Fitting a nanobody to a Methylacidiphilum peroxiredoxin

This site on a peroxiredoxin from Methylacidiphilum mixes greasy side chains with acidic ones and exposed backbone. A binder must cover the nonpolar surface without leaving polar groups stranded. All structures and binding effects here come from computation, not measurement.

Target sequence: MIKILTFILTVSRQSSRYQQFLEKLFFYHNQGYQIYIFCLDEGVKEIESLATLAEGVHVLGCAYANQARSLPVIEKATYGGLGLLADLIFGSDLIMAF

Starting nanobody: QVQLQESGGGLEQAGDSLRLSCAASGLTASHYQMGWFRQAPGKEREFVAYIPSDGDITYYTNSVKGRFTISRDNAKNTVYLQMNSLKPEDTAVYYCARKDFSRLGGGIVLRDYWGQGTQVTVSS

A model of the two together, with the target as the first chain:
């Protein structure tokens, strides 16, 4: 049974929390988890780099936060709001926030 | 199974207008986003506009802001791209794109769908 881990990412690489996030991401990805990253707030700045990171890593983002920062829309990412996040959380085996 | 059909492409003069349509059929997801990408000859496919299902936020690439408008008719499962003040630089194949998100039995299903593309040519 494939397990699903969703990260809620609120920070960019300028935060010390970002390195901690990456360490957990790689650890669980190496364990065979399917990884979903929902980017909020400053986390939307990382969508582009995260969208091409690896197979089994899926990137989503808050459409409002992305637009408010005039960031590009990334073809491989999925954008939505709180309803999308809620359904992602309910579909996951494990949730971590950074 | 979702299928996307674009229509409305054609040959136009600079300054003219054109309206693209993208009709969707098939399974309905809890959440989705629909939008348009375009690809000019010799260039990478680029984002044009999108509209998520769970909000009225529309987003446009900078080169089309103020000229293009994306809209949705939920009763017809159709998304439109109104393209005004066309420029030769808008010449491209325009692709409708849809991303579906579904929860199924405690799992997550993300699916991407693309239309066949419709040619838009703008002469100077």
């Amino acid at each position: 049974m494939i397990k699903i881990l969703t990260f809620i990412l609120t920070v960019s690489r300028q935060s010390s929390r970002y390195q901690q996030f990456l360490e957990k991401l790689f650890f669980y990805h190496n364990q065979g988890y399917q990884i979903y990253i929902f980017c909020l707030d400053e986390g939307v700045k990382e969508i582009e780099s995260l969208a091409t990171l690896a197979e089994g890593v899926h990137v989503l983002g808050c459409a409002y936060a992305n637009q408010a920062r005039s960031l590009p829309v990334i073809e491989k990412a999925t954008y939505g709001g709180l309803g999308l996040l809620a359904d992602l959380i309910f579909g996951s085996d494990l949730i971590m926030a950074f | 199974q979702v299928q996307l059909q674009e229509s409305g492409g054609g040959l136009e003069q600079a300054g003219d207008s054109l309206r693209l349509s993208c009709a969707a059929s098939g399974l309905t997801a809890s959440h989705y986003q629909m939008g348009w990408f375009r690809q000019a000859p010799g260039k990478e496919r680029e984002f044009v506009a999108y509209i998520p299902s769970d909000g009225d936020i529309t987003y446009y690439t900078n080169s089309v802001k103020g000229r293009f408008t994306i809209s949705r008719d939920n009763a017809k499962n159709t998304v439109y791209l109104q393209m005004n003040s066309l420029k030769p630089e808008d010449t491209a194949v325009y692709y409708c794109a849809r991303k579906d998100f579904s929860r199924l039995g405690g799992g997550i299903v993300l699916r991407d769908y693309w239309g066949q593309g419709t040619q838009v040519t703008v002469s100077s």

Numbering runs sequentially along each chain, without an antibody scheme. Every mutation is in the binder, and each step is compared with the baseline, the best design so far.

Binder Asp54, in CDR2, grazes the target's Gly80, Gly81, Gly83 and Leu84. Will Asp54Gln let the binder engage the target more strongly?

Prediction: No, about as strongly. Gln54 makes no steady contact, so the aspartate probably contributes little. The baseline stays.

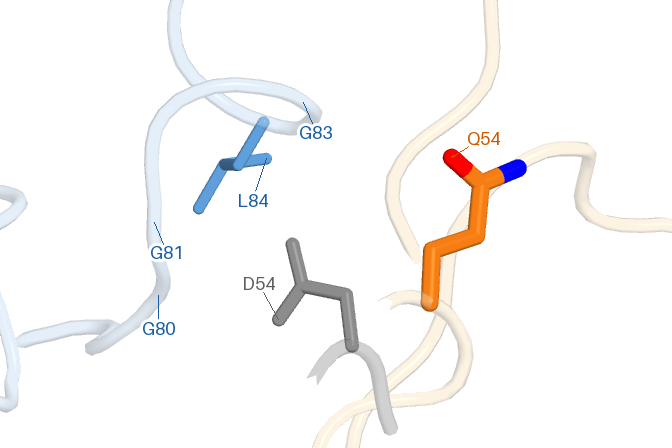
Asp54Gln near target Gly80, Gly81, Gly83 and Leu84, with the old side chain gray, the new one orange and target residues blue. Throughout, dashed lines are the polar contacts of just the one model drawn; the text follows the consensus of the predictions, so the two can differ.

In CDR3, Ile108 rests against the target's Ile4, Tyr36, Leu88 and Gly91, and Leu110 against its Tyr36 and His58. After Ile108Thr and Leu110Gly, does the binder bind more or less avidly?

Prediction: Less avidly, it seems, and no reliable pose emerges. Shrinking both side chains probably uncovers a largely hydrophobic patch, though their effects cannot be separated. Both mutations are dropped.

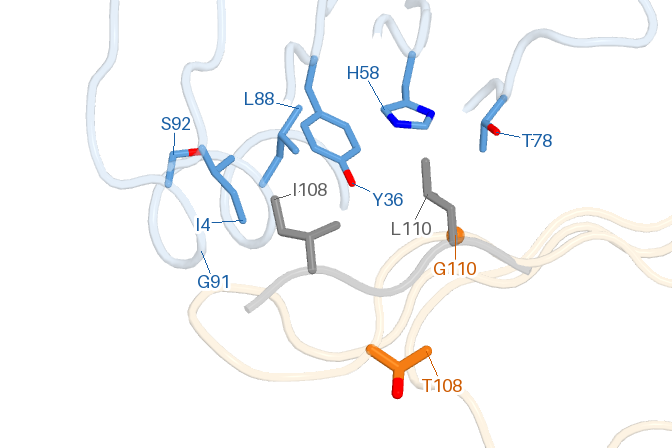
Ile108Thr and Leu110Gly laid onto the earlier pose, near target Ile4, Tyr36, His58 and Leu88.

Tyr50, in CDR2, lies against the target's Val73 and Tyr79. Is binding worse or better with Tyr50Gln?

Prediction: Neither; essentially unchanged. Gln50 only brushes those residues, suggesting that the ring is dispensable in this design. The baseline keeps tyrosine.

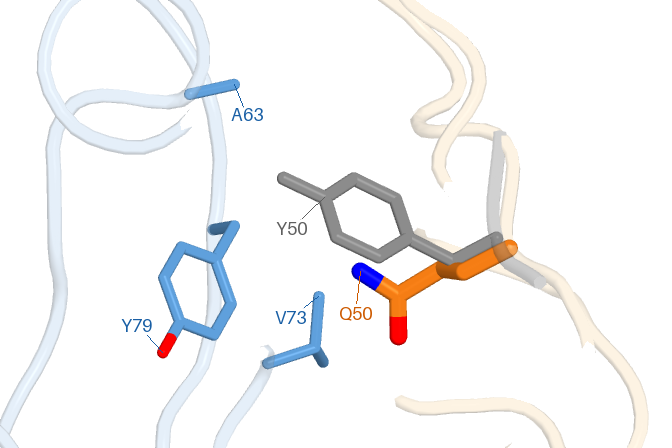
Tyr50Gln beside target Ala63, Val73 and Tyr79.

The backbone of CDR2's Thr58 hydrogen-bonds to the target's Gln67. CDR3's Lys99 hydrogen-bonds to the backbone of target Glu75 and leans on target Thr78. Could Thr58Ile with Lys99Met boost avidity?

Prediction: No, the pair likely reduces binding greatly, and the pose becomes uncertain. Methionine lacks lysine's hydrogen-bonding amine, a plausible cause, although Thr58Ile may contribute. Neither is kept.

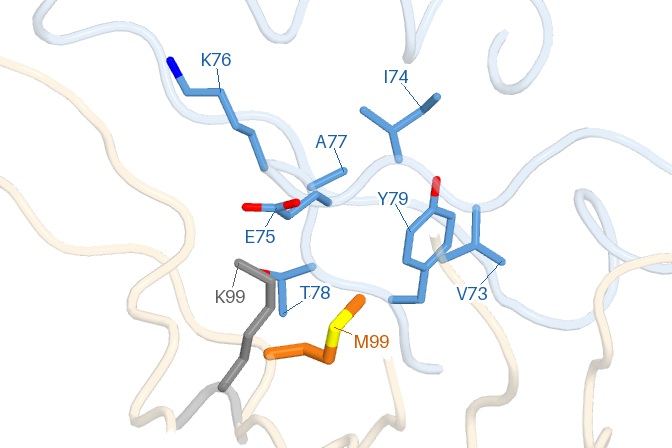
Lys99Met laid onto the earlier pose, beside target Glu75, Thr78 and Tyr79.

Phe101, in CDR3, covers the target's Leu84, Asp87 and Leu88, while Asp54 skims the target around Gly80. Does combining Asp54His and Phe101Lys favour binding or disfavour it?

Prediction: Disfavours it heavily, with no dependable pose. Trading a ring for a charge beside two leucines is the likelier culprit, but the histidine is not tested alone. The baseline stands.

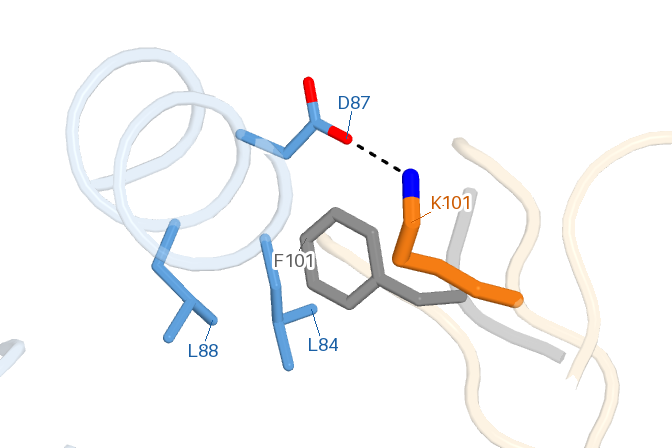
Phe101Lys beside target Leu84, Asp87 and Leu88.

Ser30, in CDR1, just reaches the target's Asp87. Will Ser30Ile let the binder engage more strongly?

Prediction: No, about as strongly. Ile30 is equally peripheral, perhaps because an aspartate offers it little greasy surface. Binder His31 loses its hydrogen bond to target Gly83, and Tyr50 its packing with target Tyr79, without evident cost. Serine stays.

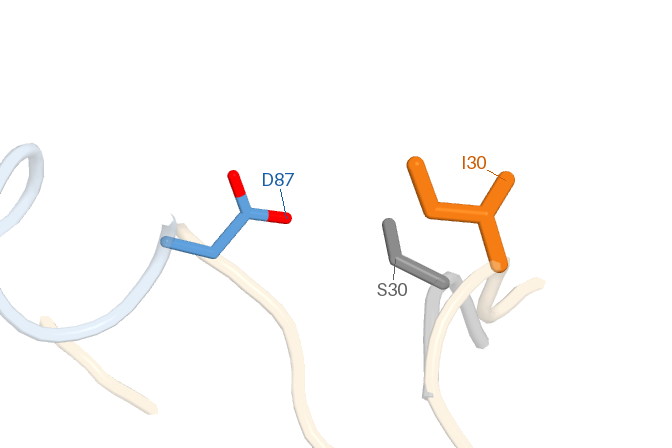
Ser30Ile near target Asp87.

Lys99 still meets the target's Glu75 backbone and Thr78. After Lys99Ile alone, is binding more or less avid?

Prediction: Far less avid, it seems, with no trustworthy pose. Like methionine, isoleucine cannot donate the side-chain hydrogen bond, which supports a need for the amine here. Lysine is retained.

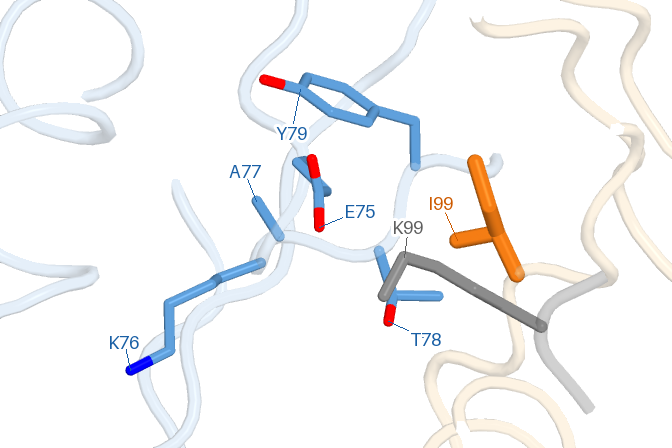
Lys99Ile laid onto the earlier pose, beside target Glu75, Ala77 and Thr78.

Gln33, in CDR1, hydrogen-bonds to the backbone of target Tyr79. CDR3's Arg103 forms a salt bridge with target Asp87 and touches target Phe90 and Gly91. Is binding worse or better with Gln33Met and Arg103Leu?

Prediction: Better. Met33 nestles against the target's Thr78 and Tyr79, while Leu103 touches only its Asp87. Burying nonpolar surface may repay more than the lost polar links, which must compete with water, but neither mutation can claim the gain alone. Both enter the baseline.

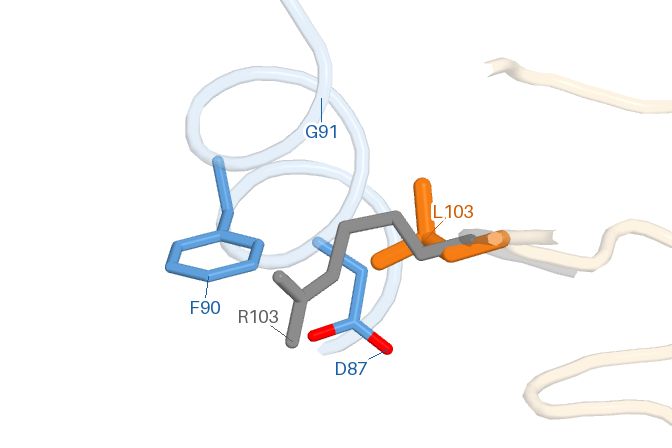
Arg103Leu beside target Asp87, Phe90 and Gly91.

Gly106, in CDR3, has no lasting contact with the target. Could Gly106Arg boost avidity?

Prediction: No, it likely reduces binding, although Arg106 forms a salt bridge with target Asp93. The contacts do not explain the loss. Glycine stays.

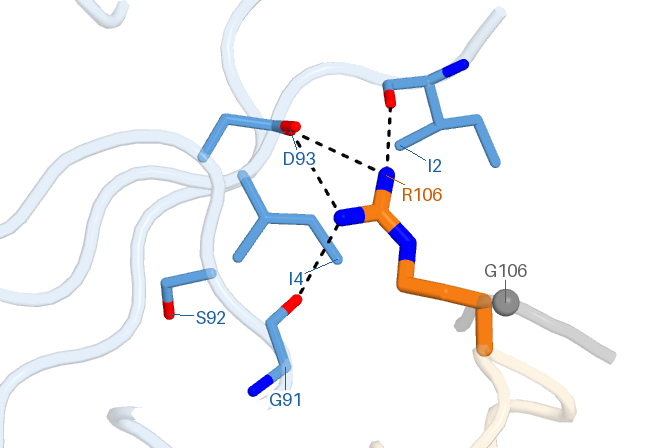
Gly106Arg near target Ile4, Gly91 and Asp93.

Tyr50 now sits against the target's Ala63, Val73 and Tyr79. Does Tyr50Lys favour binding or disfavour it?

Prediction: Disfavours it sharply, leaving the pose unresolved. Since neutral glutamine is tolerated in the starting design, the trouble is probably a charge among nonpolar neighbours. The baseline holds.

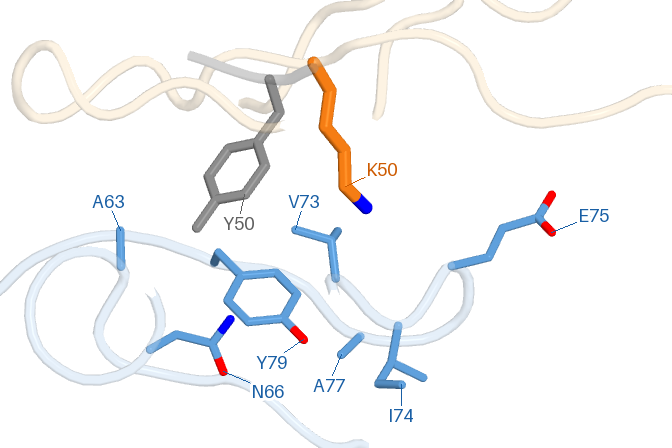
Tyr50Lys among target Ala63, Val73, Glu75 and Tyr79.

Ile108 fits against the target's Ile4, Tyr36, Leu88 and Gly91. Will Ile108Tyr let the binder engage more strongly?

Prediction: No, much less strongly, and no convincing pose is found. A bulky, hydroxyl-tipped ring may not fit a space that suits a compact aliphatic group. Isoleucine remains.

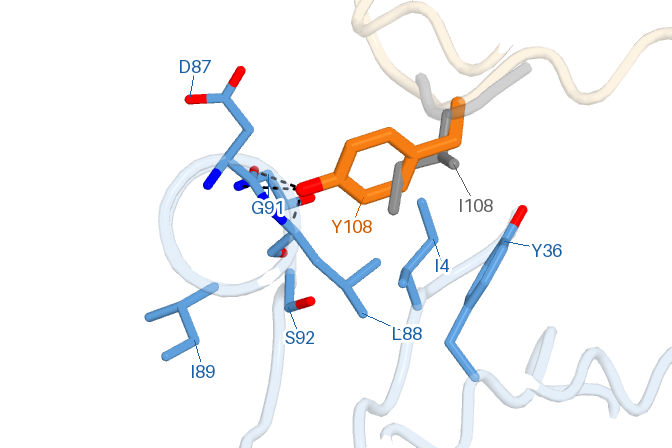
Ile108Tyr among target Ile4, Tyr36, Leu88 and Gly91.

Leu103 lies against the target's Asp87. After Leu103Lys, does the binder bind more or less avidly?

Prediction: Less avidly, it seems. Lys103 touches Asp87 but forms no salt bridge, so it may shed water without compensation. A nearby acid evidently does not guarantee that a positive charge helps. Leucine is kept.

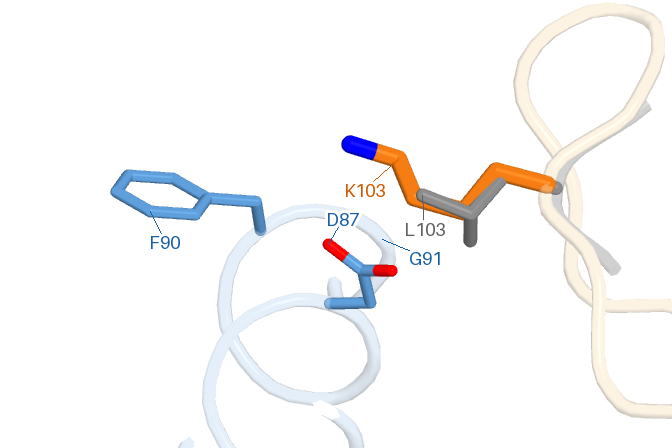
Leu103Lys beside target Asp87, Phe90 and Gly91.

Pro52, in CDR2, makes only glancing contact with the target's Ala63, Tyr79 and Gly80. Is binding worse or better with Pro52Leu?

Prediction: Much better. Leu52 settles onto target Gly80. Glycine leaves its backbone exposed, and leucine's longer reach plausibly fills the gap above it; removing proline may also relax the loop. This becomes the baseline.

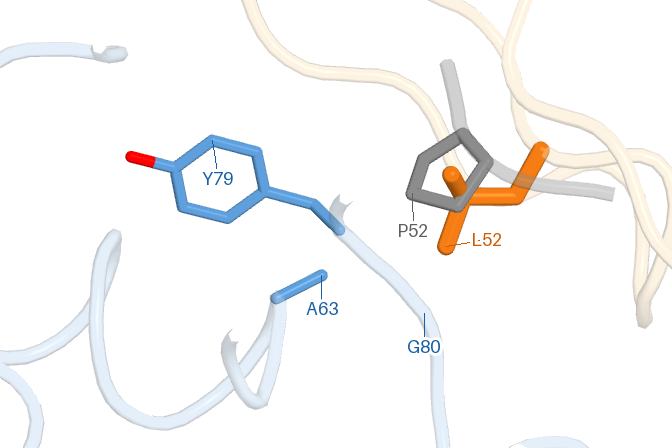
Pro52Leu near target Ala63, Tyr79 and Gly80.

In this baseline, Gly106 lightly touches the target's Gly91. Could Gly106Arg boost avidity here?

Prediction: No, binding likely stays level. Arg106 skims target Ile4 and Gly91 without a salt bridge, and Tyr50 regains packing with target Tyr79. The same mutation can thus fare differently on different baselines. It is not adopted.

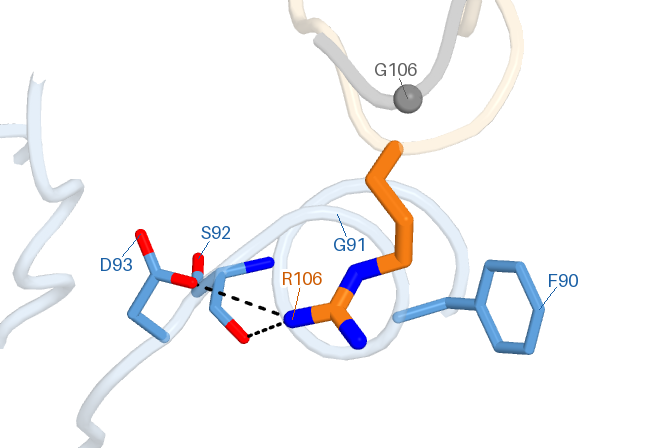
Gly106Arg near target Phe90, Gly91 and Asp93.

Tyr50's one firm contact in the baseline is target Val73. Does Tyr50Asp favour binding or disfavour it?

Prediction: Disfavours it. Asp50 hardly reaches Val73, and Leu52 shifts from target Gly80 to Tyr79. New contacts from binder Asp54 to the target's Gly81 backbone and binder Ile57 to its Ala63 do not compensate. Charge of either sign appears unwelcome at position 50, so tyrosine stays.

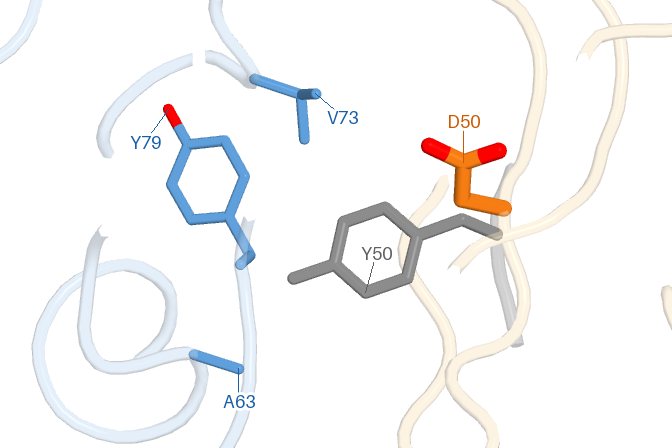
Tyr50Asp beside target Ala63, Val73 and Tyr79.

Ile57, in CDR2, touches target Tyr64 in the starting design but has no steady partner in the baseline. Will Ile57Lys let the binder engage more strongly?

Prediction: Yes, more strongly. Lys57 has no steady partner either, but Tyr50 gains packing with the target's Ala63 and Tyr79. The benefit may be indirect, with a water-loving side chain letting the loop sit better. The mutation joins the baseline.

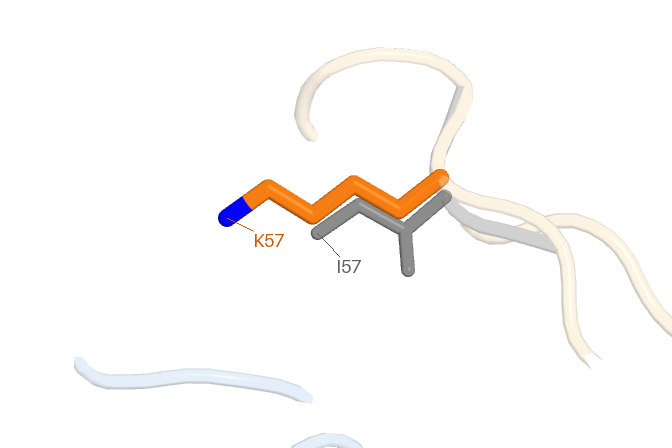
Ile57Lys, with no target residue close enough to be drawn.

The best design overall carries Gln33Met, Pro52Leu, Ile57Lys and Arg103Leu. It is predicted to bind far better than the starting nanobody, with a confidently modelled interface.

Final sequence: QVQLQESGGGLEQAGDSLRLSCAASGLTASHYMMGWFRQAPGKEREFVAYILSDGDKTYYTNSVKGRFTISRDNAKNTVYLQMNSLKPEDTAVYYCARKDFSLLGGGIVLRDYWGQGTQVTVSS

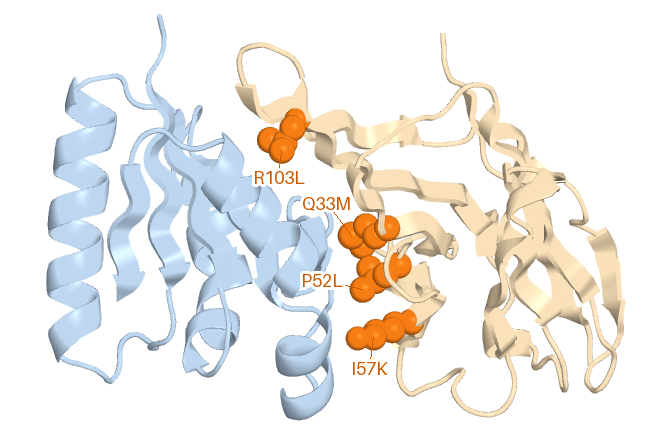
The final complex, with the target pale blue, the binder pale orange and side chains that differ from the start as orange spheres.

For this target, the predictions favour close nonpolar packing around a few polar anchors. In CDR3, they support lysine at 99 for the target's Glu75 backbone and a compact aliphatic at 108 for its Ile4 and Tyr36. Phe101, against target Leu84 and Leu88, and Leu110, against target Tyr36 and His58, also appear important, though each is changed only in a pair.

The predictions further favour leucine at 52 over target Gly80, an uncharged residue at 50, lysine over isoleucine at 57, and Met33 together with Leu103. Binder His31 hydrogen-bonds to target Gly83 and Asp87, Phe37, Arg45 and Trp114 meet target Glu75, Phe47 meets target Val73, and Tyr59 meets target Ala63 and Gln67, but none of these binder positions is tested.

The modelled results argue against a charge at 50, lysine at 103 and probably at 101, a nonpolar residue at 99, a large ring at 108, and shrinking 108 and 110 together. The mutations tried at 30, 54 and 106 bring no predicted gain.